The target was the CheW protein from Thermanaerovibrio acidaminovorans.

Target sequence: MVSQGSGVNARLLERARRLAAESHERSDWEELMVFRRGSSLLAFRPDSWGEVVRLKGYTPIPTLPPHVAGVFNLRGSIVPLLDLSYPLKIEAPGPLRVAMVTLNRHGQFGIGFDSLEGTMRVPREDVTETPPDHPLEGMAGDVMIVRMEALAL

Starting minibinder sequence: MRLSLEDLKRIVKAFIEVGIKDPDEAMNVLLMVAGGYASPKEFAEALHDAFPGRSPEEWERLIREQ

Backbone model:
């Protein structure tokens, strides 16, 4: 009586535990959105993803800090455009051609790149984490995972 | 790096030239790109120079609320 009921309960609990493990196993990979700036690959974790747009041009603004490339028009709104090559010390002589648009407390801004490379999946064990005060969250091989908070204006 | 009042005025005029007509949008973009490089009083004076319908004191209050 009790042992037979215990066996059924144990099987149900085992199945629930396996389903939870499968869900956890699926999250053992990181999905990254990867862009190129110069010879460097820059990536963002899903919590930082934004709309990707092609840049038809941007207007440099004199005297802005060097990490601010200028402003561009996004569907009638004027949006600041950032160039991470300066704070990350990337040699990037070419123009910005693509932007990932996101928000901070002041509004929309774009981060500019040469190109969108796409998304990639990496095992979490292949990601080397960086300290919390570092402008990167980590590295996946040569791919730099950007800390969005470090871009807070 | 520090931005002078003259730098800030130049930046705000460039915003107007590229099409920003709303004073609040100009303030938000200015703080986004230049926050931390000048004082709230300097930001307020530059915005007042371009948008004098709001007093320097009101500009400074709005900036300090950010």

All structures and changes in binding described here were computed predictions, and none was checked by experiment.

## Variant 1: D7E and Y37D

D7E in the binder's first helix, with Y37D in a loop, was predicted to impair binding severely. D7 had rested against target T63 and Y37 against target P65, but their replacements only grazed those residues. Binder N28 also lost target H106. Aromatic rings stack well on proline, so exchanging tyrosine for a short, charged aspartate was a plausible cost.

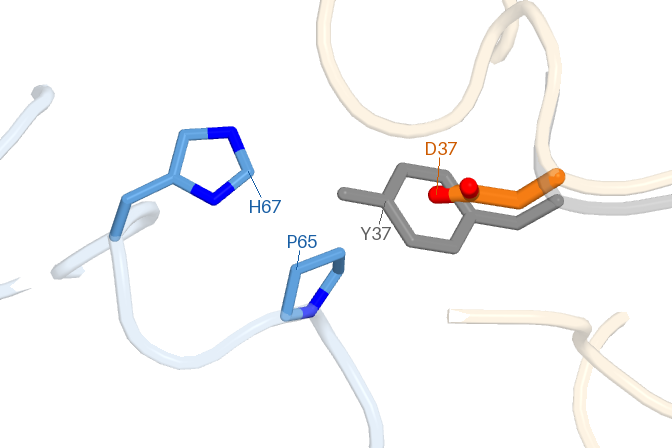
Y37D beside target P65 and H67, with the old side chain gray, the new one orange and target residues blue. Dashes in these pictures mark polar contacts in a single prediction; the text counts only contacts that most of the models share.

## Variant 2: A14K and M32I

Combining A14K in helix 1 with M32I in helix 2 was predicted to improve binding, and this variant became the parent. K14 kept alanine's contact with target I61. I32 held target P80, H106, G107 and F109 while giving up N104, Q108 and L153, and binder Q66 gained a hydrogen bond to target H106. Isoleucine has less flexibility to lose on binding than methionine, which may have offset its shorter reach, although neither mutation was tested alone.

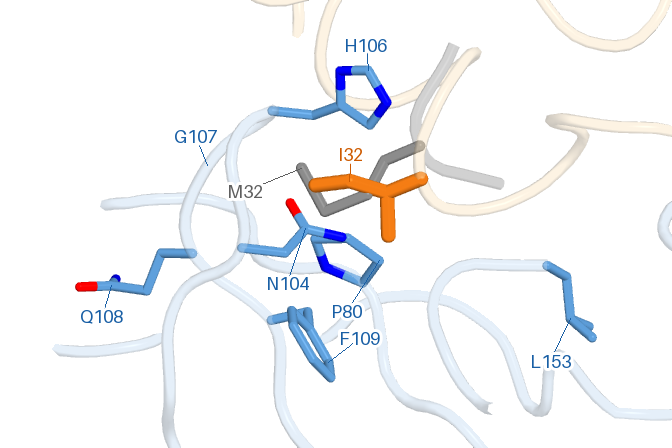
M32I among target P80, N104, H106, G107, Q108, F109 and L153.

## Variant 3: I11T, E25I and N28V

The helix mutations I11T, E25I and N28V underperformed badly in silico. In the parent, I11 had lain against target T63 and L64, E25 had skimmed target I78, and N28 had met target H106. The variant could not be placed reliably on CheW, so its contacts were unknown. A polar threonine may have been unwelcome beside the target's leucine.

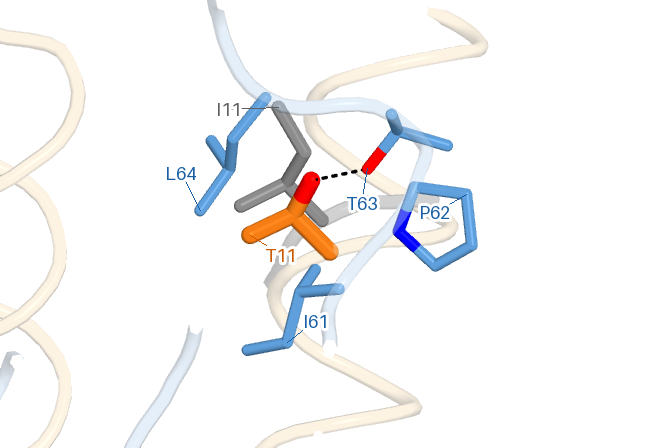
I11T near target I61, P62, T63 and L64.

## Variant 4: V18L and Q66Y

V18L in helix 1 and Q66Y at the C terminus were together expected to reduce affinity. Position 18 traded target V71 for T59. Y66 still touched target H106 and formed a hydrogen bond to its backbone, but binder I32 lost target F109. The larger side chains may have shifted the binder away from useful hydrophobic contacts.

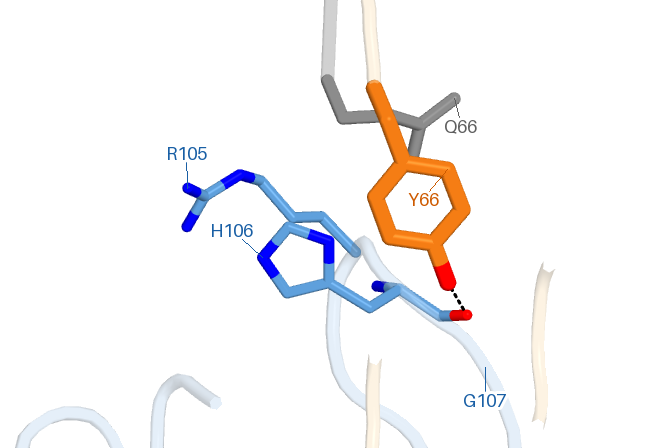
Q66Y beside target R105, H106 and G107.

## Variant 5: L3E and I32M

A large loss of affinity was predicted for L3E, in the N-terminal loop, paired with the reversion I32M. L3 had leaned on target P65, whereas E3 only brushed that loop. Methionine regained target Q108 and L153, yet binder M1 lost target P65, binder I11 lost target T63, and binder Q66 lost its hydrogen bond. Methionine's wider reach evidently could not compensate, perhaps because a charge had replaced a nonpolar contact.

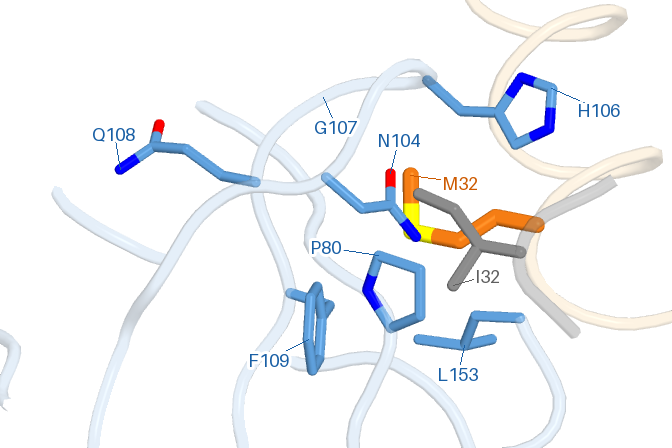
I32M among target P80, N104, H106, G107, Q108, F109 and L153.

## Variant 6: V33I and Y37R

V33I with Y37R was predicted to impair binding strongly. In helix 2, I33 met the same target residues as valine, L64, V68 and P80, so the extra carbon found no new partner. R37 kept target P65 but dropped tyrosine's contact with target H67, and binder I11 lost target T63. Either crowding at position 33 or removal of the ring could have been responsible.

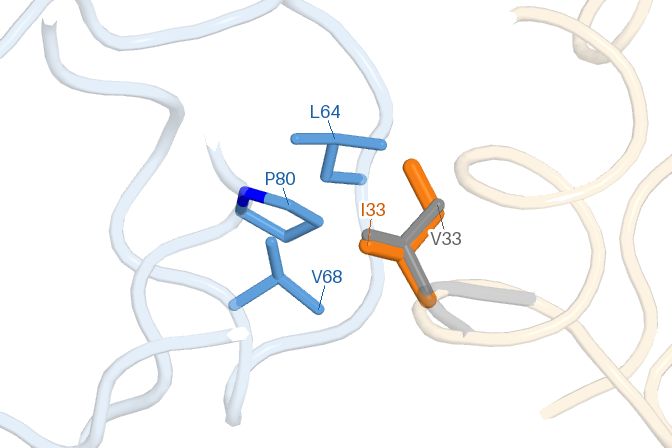
V33I with target L64, V68 and P80.

## Variant 7: V18I and Y37M

The variant carrying V18I and Y37M fell far short of the parent in silico. I18 retained valine's contact with target V71, while M37 reached target P65 but no longer H67. This suggested that a flexible hydrophobic chain was a poor substitute for a flat ring spanning both residues, though V18I may have contributed.

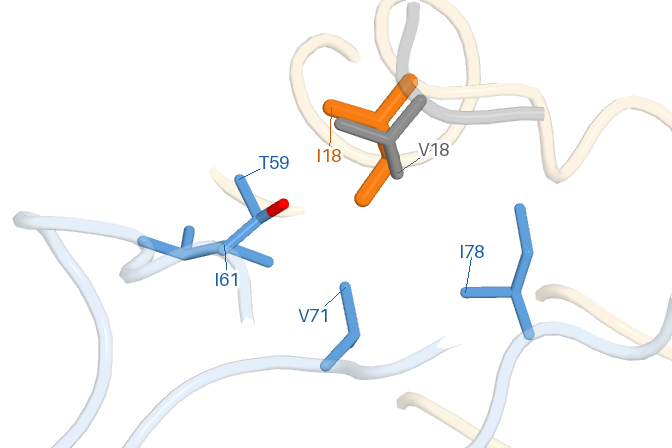
V18I near target T59, I61, V71 and I78.

## Variant 8: I11V and N28G

I11V and N28G were expected to enhance affinity, and both were carried forward. Position 11 kept target L64 and exchanged T63 for the more hydrophobic I61, a reasonable match for valine. G28 largely gave up asparagine's contact with target H106, and binder F15 lost target I61. Smaller side chains may have let the helices settle more comfortably, but the contacts did not clearly explain the gain.

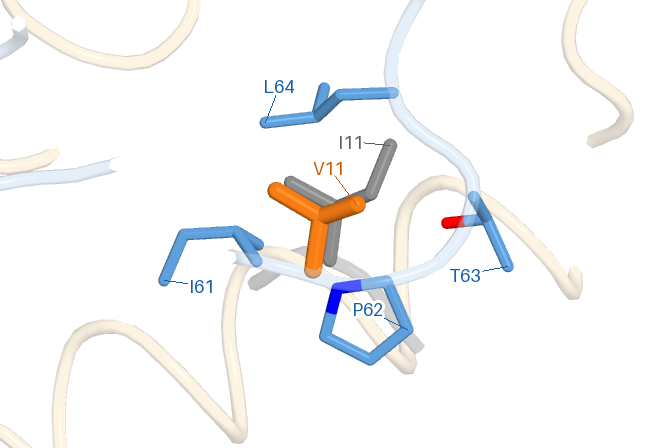
I11V near target I61, P62, T63 and L64.

## Variant 9: L3Q, K14F and I32Q

Against the new parent, L3Q, K14F and I32Q were predicted to impair binding greatly. No dependable bound arrangement emerged. L3 had been peripheral and K14 had touched target I61, while I32 had nestled among target P80, H106, G107 and F109. Placing a polar amide in that partly hydrophobic site was one likely problem.

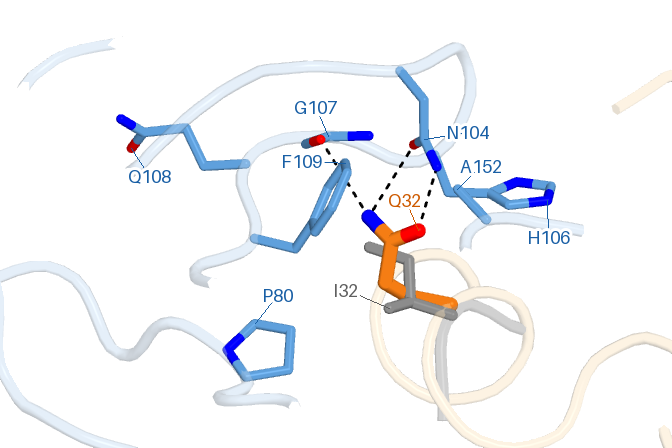
I32Q among target P80, N104, H106, G107, Q108, F109 and A152.

## Variant 10: V11G and I20F

Predicted affinity dropped sharply with V11G and the loop mutation I20F. Lacking a side chain, G11 scarcely reached valine's partners, target I61 and L64. F20 kept target I78 and added V71. Other contacts were reshuffled: binder F15 picked up target I61 and L64, binder V33 lost L64, and binder L3 replaced M1 at target P65. These additions apparently could not make up for glycine, which can both leave a cavity and destabilize a helix.

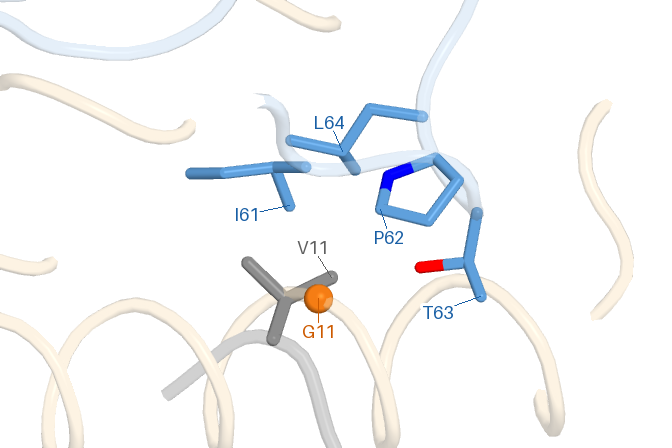
V11G near target I61, P62, T63 and L64.

## Variant 11: G19Y, G35Y and Y37W

The loop mutations G19Y, G35Y and Y37W underperformed by a wide margin in silico. Y19 stayed marginal to target I78, Y35 reached target H106, and W37 preserved contact with target P65 and H67. Binder L3, F15 and V18 gained contacts, while Q66 no longer lay against target H106. The contacts gave little reason for so large a decline, but the loops may have needed backbone shapes that favor glycine.

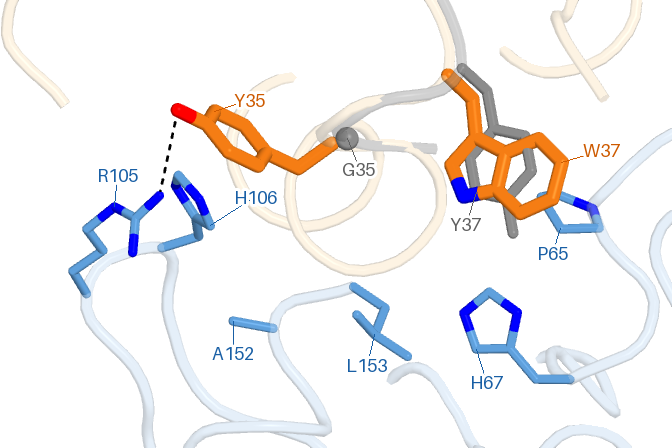
Y37W and G35Y with target P65, H67, R105, H106, A152 and L153.

## Variant 12: V18Y, I32H and A34Q

V18Y, I32H and A34Q were expected to reduce affinity drastically, and the modelled complex was too uncertain to interpret. Previously, V18 had touched target V71, I32 had occupied the site by target P80 and F109, and A34 had just reached target L64. Each mutation put a larger, more polar group on a helix, which probably suited these nonpolar surfaces poorly.

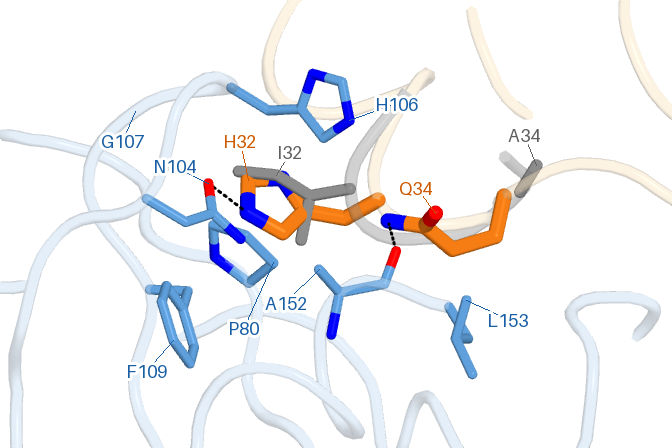
I32H and A34Q with target P80, N104, H106, G107, F109, A152 and L153.

## Variant 13: R10Q and V29I

R10Q with V29I left predicted binding essentially unchanged, so the parent was retained. In helix 1, Q10 lost arginine's contact with target T63. In helix 2, I29 sat against target P80 as valine had, and binder F15 regained target I61. Either both mutations were tolerated or their effects cancelled.

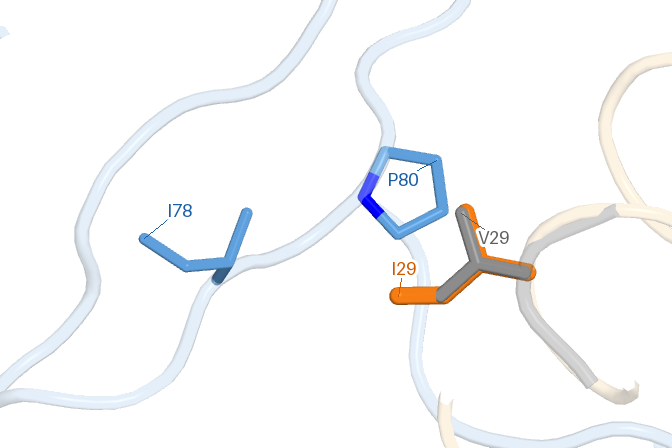
V29I beside target I78 and P80.

## Variant 14: D7T, V29L and V33W

Together, D7T, V29L and V33W were predicted to impair binding severely, and they yielded no trustworthy placement. D7 had hardly engaged target T63, but V29 had met target P80 and V33 had fitted among target L64, V68 and P80. Tryptophan was plausibly too large for a space that accommodated valine.

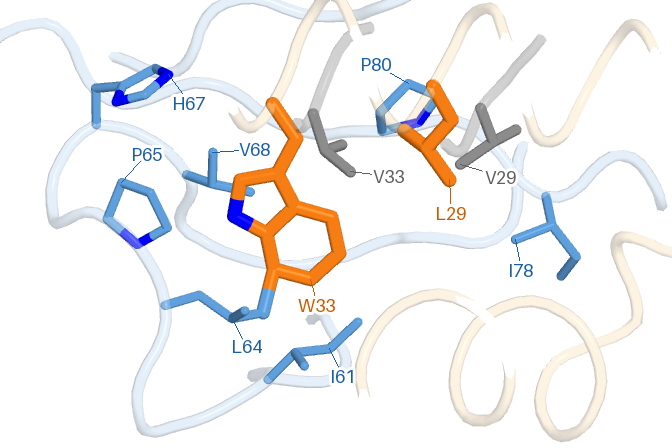
V33W and V29L with target I61, L64, P65, H67, V68, I78 and P80.

## Variant 15: D7Q and K14F

D7Q plus K14F underperformed the parent in silico. Q7 made fuller contact with target T63 than aspartate had, and F14 extended beyond lysine's partner, target I61, to T59, P62 and V71. These added contacts did not explain the result, a reminder that a broader interface need not be a more favorable one.

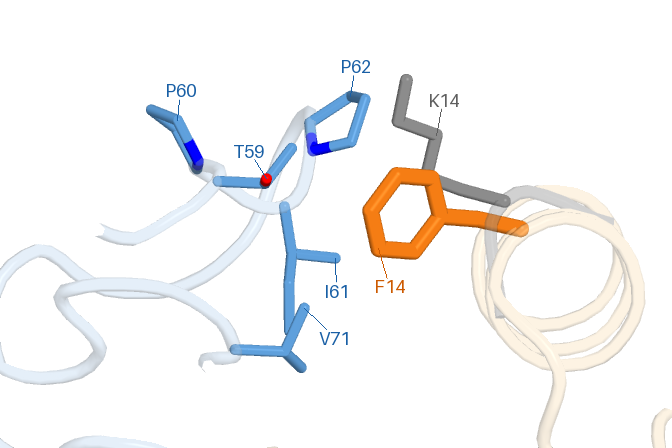
K14F near target T59, P60, I61, P62 and V71.

## Variant 16: K14E and G35A

K14E and G35A were expected to leave affinity about the same, and neither was kept. E14 retained target I61, added P62, and formed hydrogen bonds to T63, including its backbone. A35, like glycine, only skirted target L153. Nearby, binder V18 took over target I61 from V11. The cost of stripping water from glutamate may have cancelled the benefit of its hydrogen bonds.

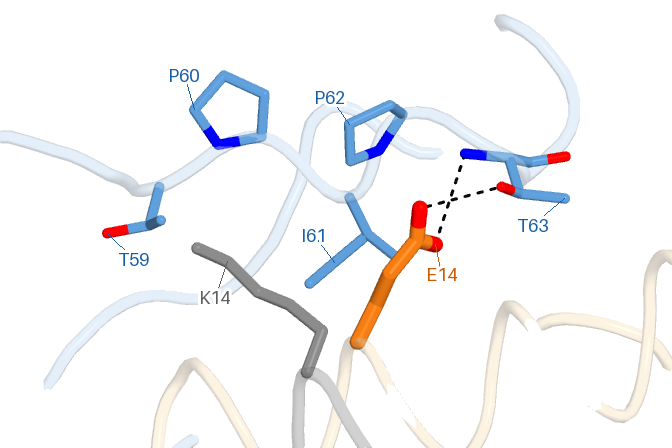
K14E near target T59, P60, I61, P62 and T63.

## Variant 17: M1Q and I32Q

A steep reduction in affinity was predicted for M1Q with I32Q. Q1 lost methionine's contact with target P65. Q32 remained against target P80, H106 and F109 and formed hydrogen bonds to N104 and the G107 backbone, while binder Q66 stopped resting on target H106. The new polar bonds seemingly did not repay the loss of hydrophobic side chains at binder positions 1 and 32.

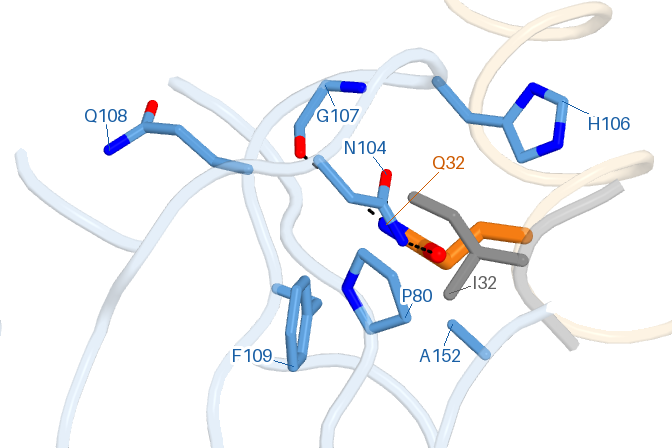
I32Q among target P80, N104, H106, G107, Q108, F109 and A152.

## Variant 18: I20V, V29I and Q66S

The combination of I20V, V29I and Q66S outperformed the parent in silico and was adopted. V20 kept target I78, and I29 now bridged target I78 and P80. Binder V18 also reached I78, and binder F15 regained target I61. S66 gave up glutamine's hydrogen bond and most of its contact with target H106. Because V29I had appeared neutral alongside R10Q, any benefit may have depended on context, perhaps on room freed by the smaller V20.

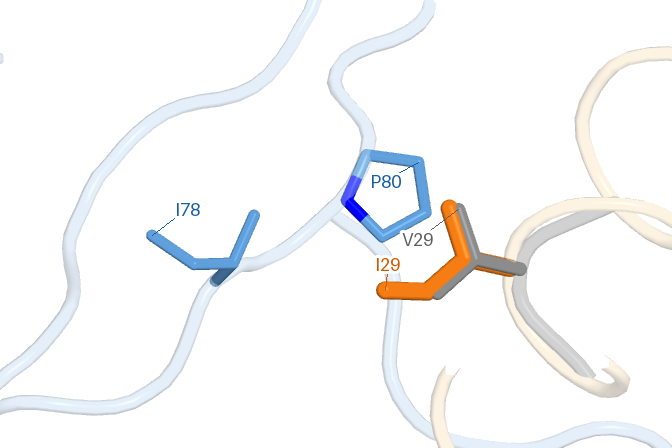
V29I beside target I78 and P80.

## The resulting design

Variant 18 was the best design overall, carrying I11V, A14K, I20V, N28G, V29I, M32I and Q66S. It far outperformed the starting design in silico, and its interface was predicted with confidence.

Final sequence: MRLSLEDLKRVVKKFIEVGVKDPDEAMGILLIVAGGYASPKEFAEALHDAFPGRSPEEWERLIRES

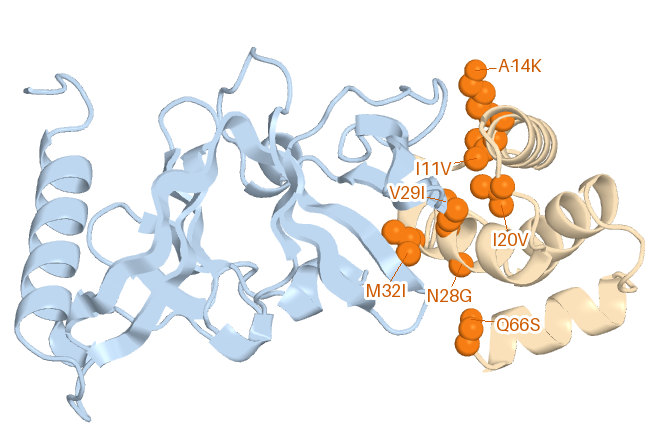
The final complex, with the target pale blue, the binder pale orange and side chains that differ from the start as orange spheres.

The predictions favored a mainly hydrophobic interface built from compact side chains, although mutations always came in groups, so individual preferences remained inferences. On binder helix 1, V11 covered target I61 and L64, with K14 and F15 also against I61. Binder V18, V20 and I29 gathered around target I78. On helix 2, the favored residues were isoleucine at 32, against target P80, H106, G107 and F109, and valine at 33, among target L64, V68 and P80. In the binder's loops, tyrosine at 37 spanned target P65 and H67, with nonpolar M1 also on P65.

The predictions disfavored variants that put polar residues at binder position 32, glycine or threonine at 11, larger side chains at 18 or 33, phenylalanine at 14, or any tested replacement at 37. Position 14 appeared to accept either charge, and positions 28 and 66 could be small. Overall, the predictions favored a close nonpolar fit over added bulk or extra hydrogen bonds.